A protein surface that mixes exposed leucines and valines with acidic side chains poses a double problem: a binder must cover the nonpolar groups without stranding charges away from water. The target here was an aspartyl protease from Cyanobacteriota, possibly a single domain of it, and its partner was an 89-residue helical minibinder. All structures were computed, and every effect reflects a model's assessment of the interface rather than a measurement.

Target sequence: MIQGIFGSEGQLFFELDLITNDGLNLPVDAMLDTGFTGFLAINKQDLDSLDWIYIGKERLRTAQGETKFSTYSGKILLDEQEYQIPVYAGDEITEILLGSKWLKILPLVANYQAGLLTLG

Starting binder sequence: SKEKERRRKKRIMALGFALLRFINELIEEYGENINDKNAKKIMRRFEKFAKKKLKELGLDRPEDLEVAENLRKQYERKLKKLIRELKAQ

In silico complex, binder last:
């Protein structure tokens, strides 16, 4: 279980490490976005530093309509566990996003009134 | 405060990405031409860049320095390893 931080506008932020293809850990702050139906999304320019293996292109429905994303096989450390997952990369992505696929395996508690935010 | 801590975490993340990008730029710039002389220069350039970026991001305060130095040392070791591998080609 990890503690999250509410952003000033009500965003849900959780800490994780990106793990480069060489096994280097990069601590990042990711925003949970339940409107993103994948595992992880990242800006494409940031992805180039991680040296992850390209899988292909996918169309993904967002709040702004359908957009094409490159996908990569990435590794992260989340809640002290490593996961190998498909990662979506796009030029328009400004935050590292955690998607709703995580919520099928990690319970989310978001209580703005109590100031309680946890994942797992 | 919680907002100040979150901004600090974003600055650490920005440092990490900046260091990884700079490593890639250094390797691409020298490519197959790495030798003993420019290997020392590459390491010096990485050290200068890391110190400058750490200061630009406001991570040179005592409470941030341990995390920032651990990240820098980890990436410095990666760069040394890459240089050794490329010299051996």
């Amino acid at each position: 279980m990890i503690q999250g931080i509410f952003g000033s506008e009500g965003q849900l932020f959780f800490e994780l490490d990106l793990i480069t293809n060489d096994g280097l850990n990069l601590p990042v702050d990711a925003m949970l976005d339940t409107g993103f139906t994948g595992f992880l999304a990242i800006n494409k320019q940031d992805l180039d530093s991680l040296d992850w293996i390209y899988i292909g292109k996918e169309r993904l429905r967002t709040a702004q309509g359908e957009t094409k994303f490159s996908t990569y096989s990435g590794k992260i450390l989340l809640d002290e566990q490593e996961y190998q997952i498909p990662v979506y990369a796009g030029d328009e992505i400004t935050e590292i996003l955690l998607g709703s696929k995580w919520l099928k395996i990690l319970p989310l508690v978001a209580n703005y009134q109590a100031g309680l935010l946890t994942l797992g | 405060s919680k907002e100040k801590e979150r901004r600090r975490k974003k600055r650490i993340m920005a440092l990490g990405f900046a260091l990884l990008r700079f490593i890639n730029e250094l390797i691409e710039e020298y490519g197959e031409n790495i030798n003993d002389k420019n290997a020392k220069k590459i390491m010096r350039r990485f050290e200068k860049f890391a110190k400058k970026k750490l200061k630009e991001l406001g991570l040179d305060r005592p409470e941030d320095l341990e995390v920032a130095e651990n990240l820098r040392k980890q990436y410095e070791r990666k760069l040394k390893k890459l240089i050794r591998e490329l010299k051996a080609q």

## Trial 1: Met13 and Gly16

Binding after the binder edits Met13 to Leu and Gly16 to Lys was predicted to be far weaker than at the start. In helix 1, Met13 had rested on target Val28, while Gly16 grazed target Leu26. The variant could not be placed reliably, and neither edit could be blamed separately.

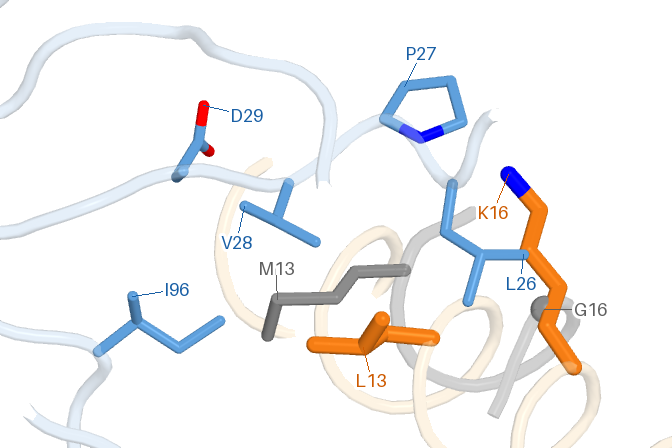
Met13 to Leu and Gly16 to Lys near target Leu26 and Val28, with old side chains gray, new ones orange and target residues blue. The close-ups each come from a single predicted structure, whose polar contacts are dashed; the text follows the consensus of the predictions, so the two can differ.

## Trial 2: Phe17

The Phe17 to His variant was compared with the starting design, and its predicted binding was far worse. Phe17 had lain against target Leu26, Asp46 and Leu50, whereas histidine gave no dependable arrangement. Its smaller, polar ring probably suited this largely nonpolar patch poorly.

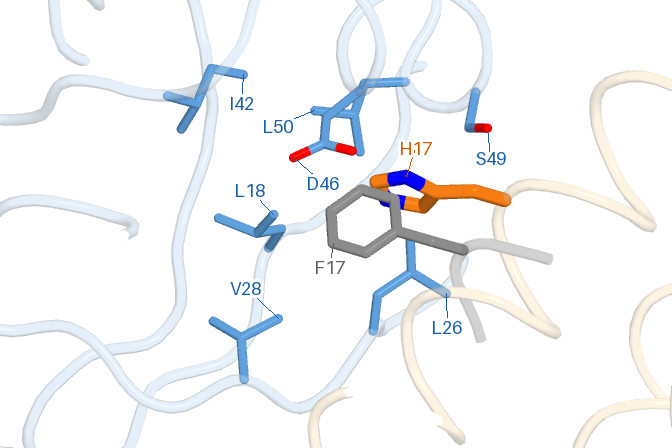
Phe17 to His among target Leu26, Asp46 and Leu50.

## Trial 3: Gly16

If Gly16 were changed to Tyr, binding would probably be severely compromised. Glycine had only brushed target Leu26, and the variant's placement was uncertain. Together with the earlier lysine variant, this suggested little room for a large side chain.

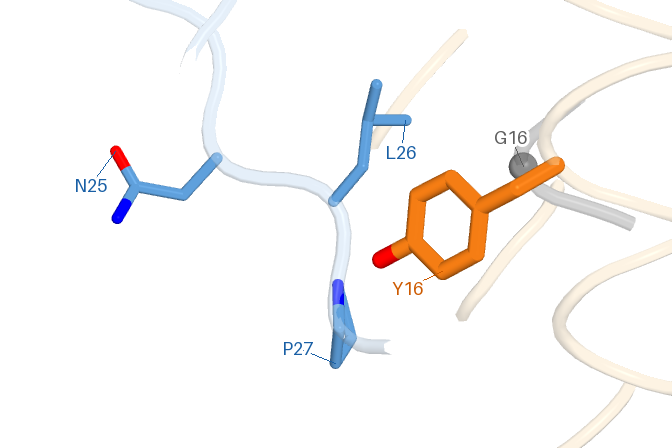
Gly16 to Tyr beside target Asn25, Leu26 and Pro27.

## Trial 4: Lys78

Lys78 to Leu amounted to a predicted setback. From helix 3, the lysine had formed a salt bridge with target Asp22 and leaned on target Leu24. Leucine could offer only the nonpolar part of that chemistry, a possible cause, although its own contacts were unresolved.

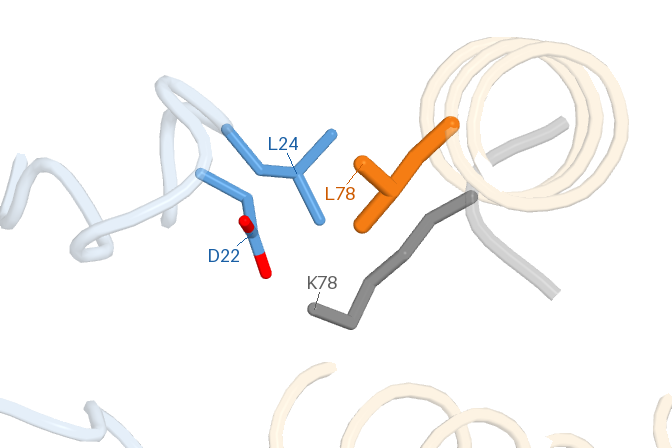
Lys78 to Leu near target Asp22 and Leu24.

## Trial 5: Tyr75

The Tyr75 to Phe variant was expected to bind more tightly than the starting design, and was carried forward. The helix 3 ring stayed against target Leu24 but lost its hydrogen bond to the backbone of target Asn25, while binder Glu5 gained contact with target Ile5. The hydroxyl's bond may not have repaid the cost of removing it from water.

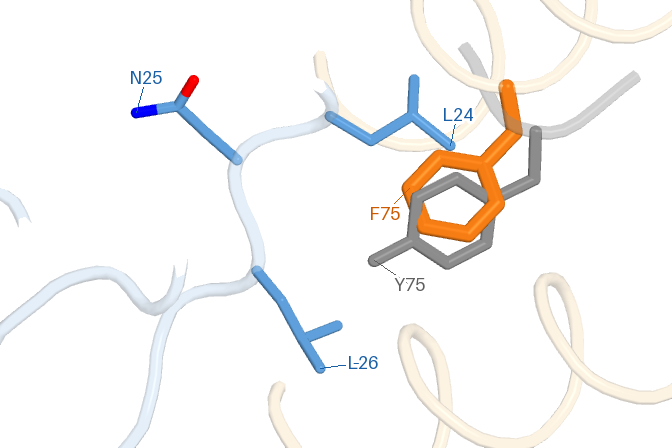
Tyr75 to Phe beside target Leu24, Asn25 and Leu26.

## Trial 6: Arg6

Modelled binding after Arg6 to Lys was weaker than for the best design so far. In helix 1, arginine had touched target Phe13 and formed salt bridges with target Asp29 and Glu95. The variant found no reliable orientation. Since the charge was conserved, arginine's reach and broad guanidinium group probably mattered.

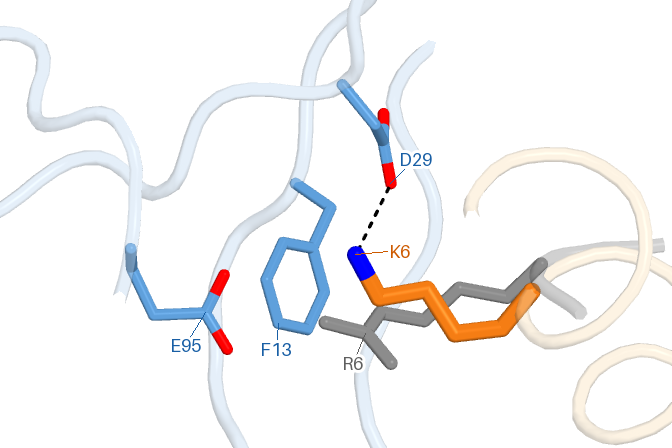
Arg6 to Lys near target Phe13, Asp29 and Glu95.

## Trial 7: Glu3

Set against the best design so far, Glu3 to Ser was judged about equivalent in computed binding and was not kept. Glu3 had skimmed target Ser8, and serine had no lasting partner, although binder Lys2 gained contact with target Ile5. This peripheral position seemed to contribute little.

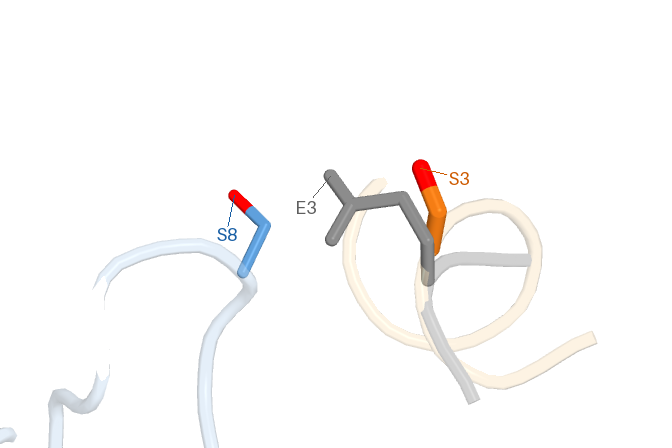
Glu3 to Ser near target Ser8.

## Trial 8: Asn24

Changing Asn24 to Asp would probably improve binding greatly, and the edit was carried forward. Asn24, in helix 1, had scarcely reached target Ser49; aspartate lay near target Asp22 and Asp51, where like charges should repel. The local contacts therefore did not explain the result.

Elsewhere, binder Lys9 gained a salt bridge to target Asp29, and binder Met13 and Lys2 met target Asp29 and Ser8, respectively. Binder Glu5, Arg21 and Phe75 lost their respective interactions with target Ile5, Asp46 and Leu24.

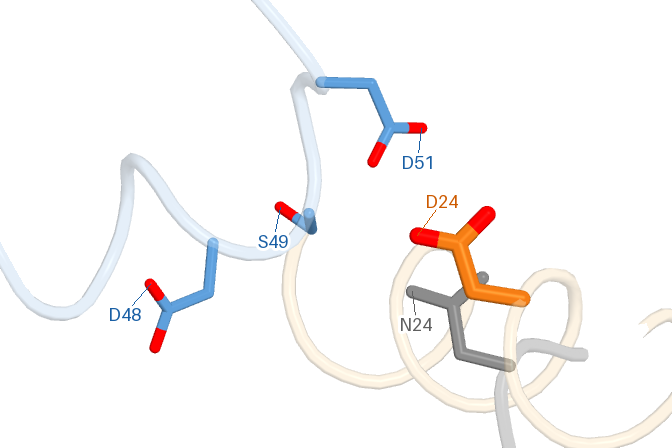
Asn24 to Asp beside target Asp48, Ser49 and Asp51.

## Trial 9: Gln74

The prediction for Gln74 to His was a large setback. This helix 3 glutamine had contacted target Leu24 and Asn25, hydrogen bonding to the latter's backbone. The histidine complex was poorly defined, perhaps because a rigid ring could not reproduce the flexible amide's geometry.

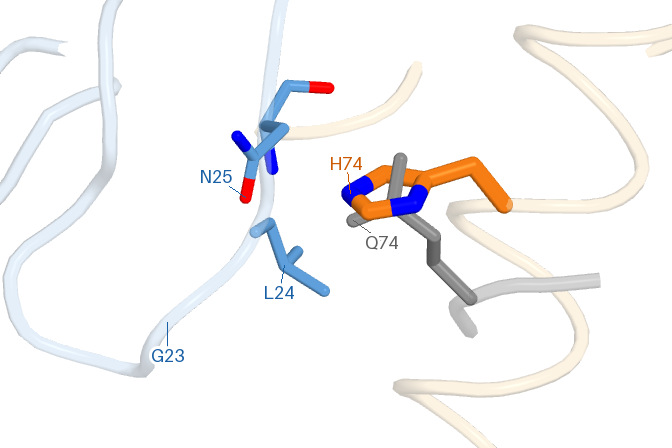
Gln74 to His near target Leu24 and Asn25, with the variant superimposed on the earlier design's pose.

## Trial 10: Leu20

The Leu20 to Ile variant was expected to bind far more weakly than the best design so far. Both isomers touched target Thr20, Leu24, Leu26 and Ser49. Binder Lys78 exchanged contact with target Leu24 for a hydrogen bond to the backbone of target Asp22, and binder Phe17 gained a backbone hydrogen bond to target Ser49. These shifts did not explain the loss, though isoleucine's branching near the backbone may have fitted helix 1 poorly.

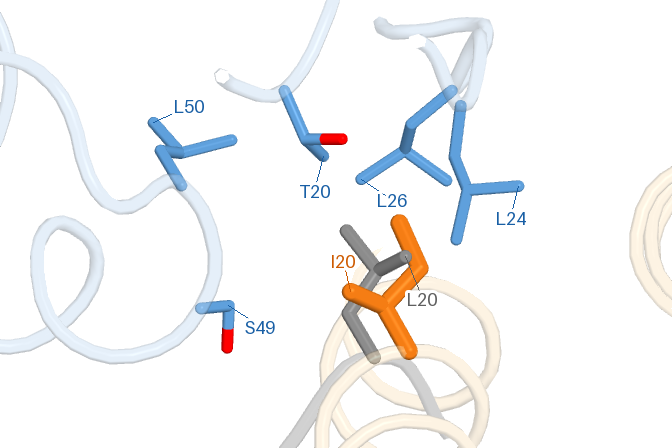
Leu20 to Ile among target Thr20, Leu24, Leu26 and Ser49.

## Trial 11: Ile12 and Asp24

Binding after Ile12 to Arg and Asp24 to Asn was predicted to be stronger, and both edits were carried forward. Neither residue at position 12 contacted the target steadily. The neutral Asn24 replaced a like-charge approach with hydrogen bonds to target Asp51 and the backbone of target Asp48. Binder Phe17 gained packing and a backbone hydrogen bond with target Ser49, while binder Lys9, Arg21 and Lys78 lost their respective interactions with target Glu15, Ser49 and Leu24.

Relief of repulsion could not simply be credited, since aspartate had earlier outranked asparagine. Only Arg12 distinguished this design from that of trial 5, suggesting an indirect benefit, perhaps long-range attraction to the acidic target.

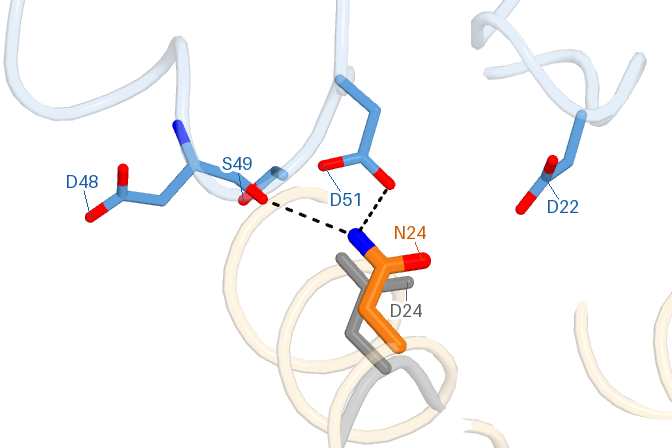
Asp24 to Asn near target Asp22, Asp48 and Asp51.

## Trial 12: Arg7

The Arg7 to Ala variant was compared with the best design so far, and its modelled binding was about the same. Neither side chain engaged the target consistently, which probably explained the tolerance. Arg7 was retained.

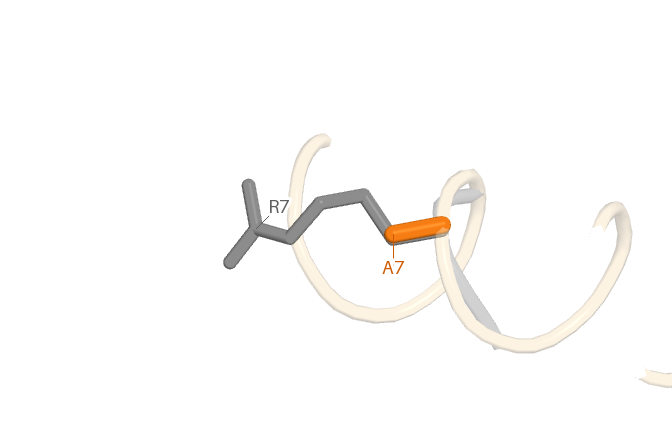
Arg7 to Ala, with no target residue near enough to be drawn.

## Trial 13: Ile23

If Ile23 were changed to Phe, binding would probably be compromised. Isoleucine had sat against target Leu24, which the ring hardly reached, suggesting a poorer fit despite greater size. Binder Phe17 traded target Ser49 for Val28, and new contacts from binder Lys9 to target Glu15 and binder Phe75 to target Leu24 evidently did not compensate.

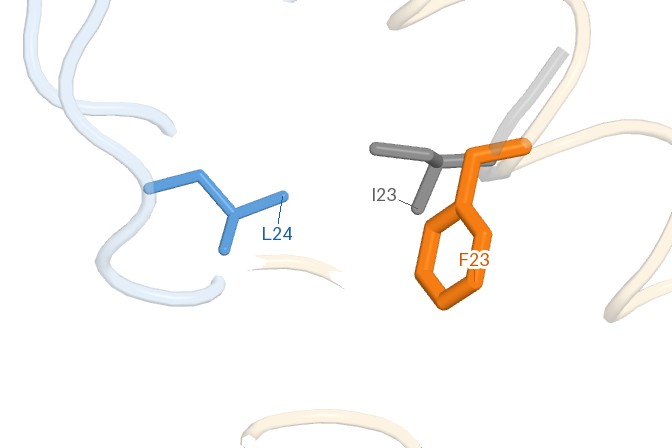
Ile23 to Phe beside target Leu24.

## Trial 14: Asp36

Asp36 to Glu was computed to be an essentially neutral change and was not adopted. This loop position kept its charge and had no steady target partner in either form. Binder Lys78 lost its salt bridge with target Asp22, suggesting that this pairing was dispensable here.

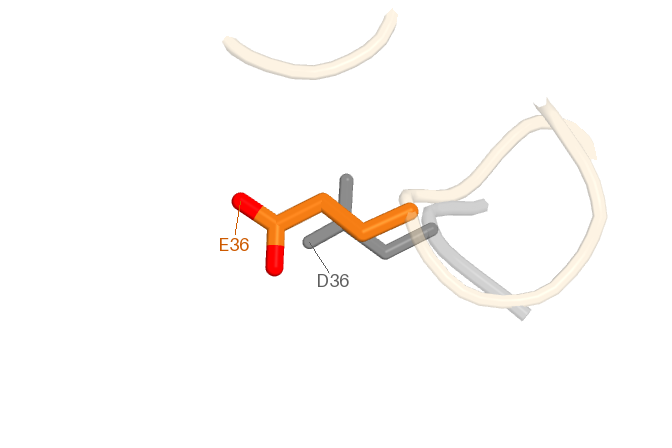
Asp36 to Glu, with no target residue within drawing range.

## Trial 15: Gln74

The Gln74 to Phe variant was expected to bind much more weakly than the best design so far. The ring settled on target Asp22 and Leu24, giving up glutamine's hydrogen bond to the backbone of target Asn25. Binder Arg6 and Lys9 also lost their salt bridges to target Asp29, although other polar contacts formed. Like histidine, phenylalanine pointed to a preference for the amide.

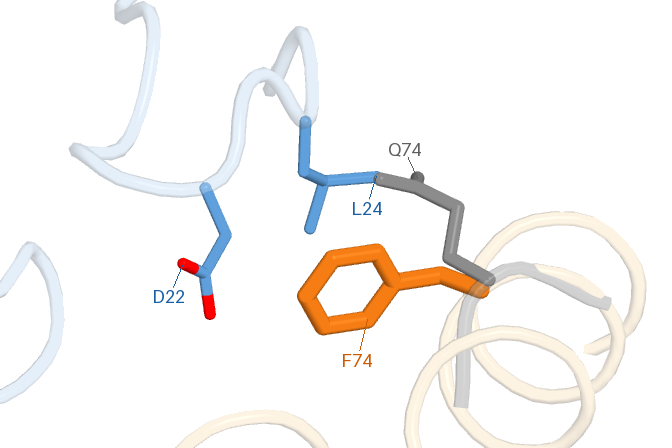
Gln74 to Phe near target Asp22 and Leu24, with the old binder superimposed on the new pose.

## Trial 16: Lys9 and Ile23

Predicted binding after Lys9 to Arg and Ile23 to Ser was far weaker. Arg9 kept the salt bridge to target Asp29 and added one to target Glu15, whereas Ser23 lost hold of target Leu24. Binder Arg6 lost its bridge to target Asp29, and binder Phe17 its contacts with target Ser49. Lost nonpolar packing or competition between the arginines could have contributed, but the edits were not separated.

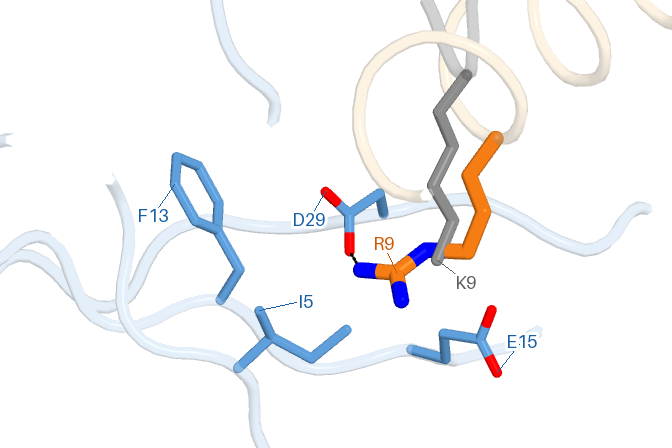
Lys9 to Arg near target Phe13, Glu15 and Asp29.

## Trial 17: Leu20

Against the best design so far, Leu20 to Ser was judged far worse in modelled binding. Serine still touched target Leu26 and Ser49 and hydrogen bonded to the latter's backbone, but no longer reached target Thr20 or Leu24. Among other shifts, binder Phe17 left target Leu50. Taken with isoleucine, this implied that both leucine's bulk and its shape mattered.

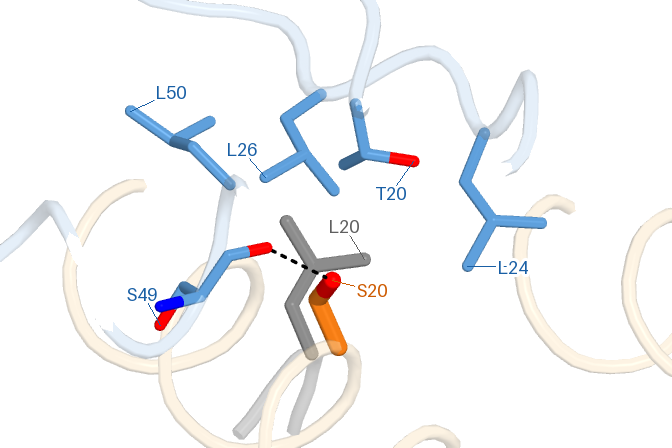
Leu20 to Ser among target Thr20, Leu24, Leu26 and Ser49.

## What the predictions favored

The best design overall came from trial 11. It differed from the start only by Ile12 to Arg and Tyr75 to Phe, and was predicted to bind far better, with a confidently modelled interface.

Final binder sequence: SKEKERRRKKRRMALGFALLRFINELIEEYGENINDKNAKKIMRRFEKFAKKKLKELGLDRPEDLEVAENLRKQFERKLKKLIRELKAQ

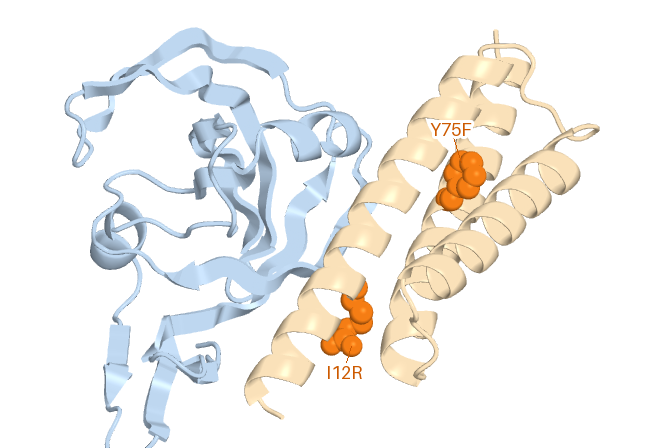
The final complex, with the target pale blue, the binder pale orange and side chains differing from the start as orange spheres.

The predictions favored a closely fitted nonpolar face on binder helix 1: phenylalanine at 17 against target Leu18, Leu26 and Leu50, leucine at 20 across target Thr20, Leu24 and Leu26, and isoleucine at 23 on target Leu24. Binder Met13, never edited alone, extended this face to target Val28 and Ile96.

Around that face, binder Arg6, Lys9 and Lys10 supplied positive charge to target Asp29 and Glu95, as binder Lys78 did to target Asp22. The binder's amides, Gln74 and Asn24, bonded to the target backbone at Asn25 and Asp48, respectively, though the preference at 24 remained ambiguous. Phenylalanine was favored over tyrosine at binder position 75, and arginine appeared useful at 12 without direct contact, while positions 3, 7 and 36 tolerated the edits tried.

The predictions argued against bulk at binder position 16, a polar ring at 17, altered size or branching at 20 and 23, rings at 74 and leucine at 78. Even conservative replacements, such as lysine for Arg6 or isoleucine for Leu20, were disfavored where one side chain met several target residues at once.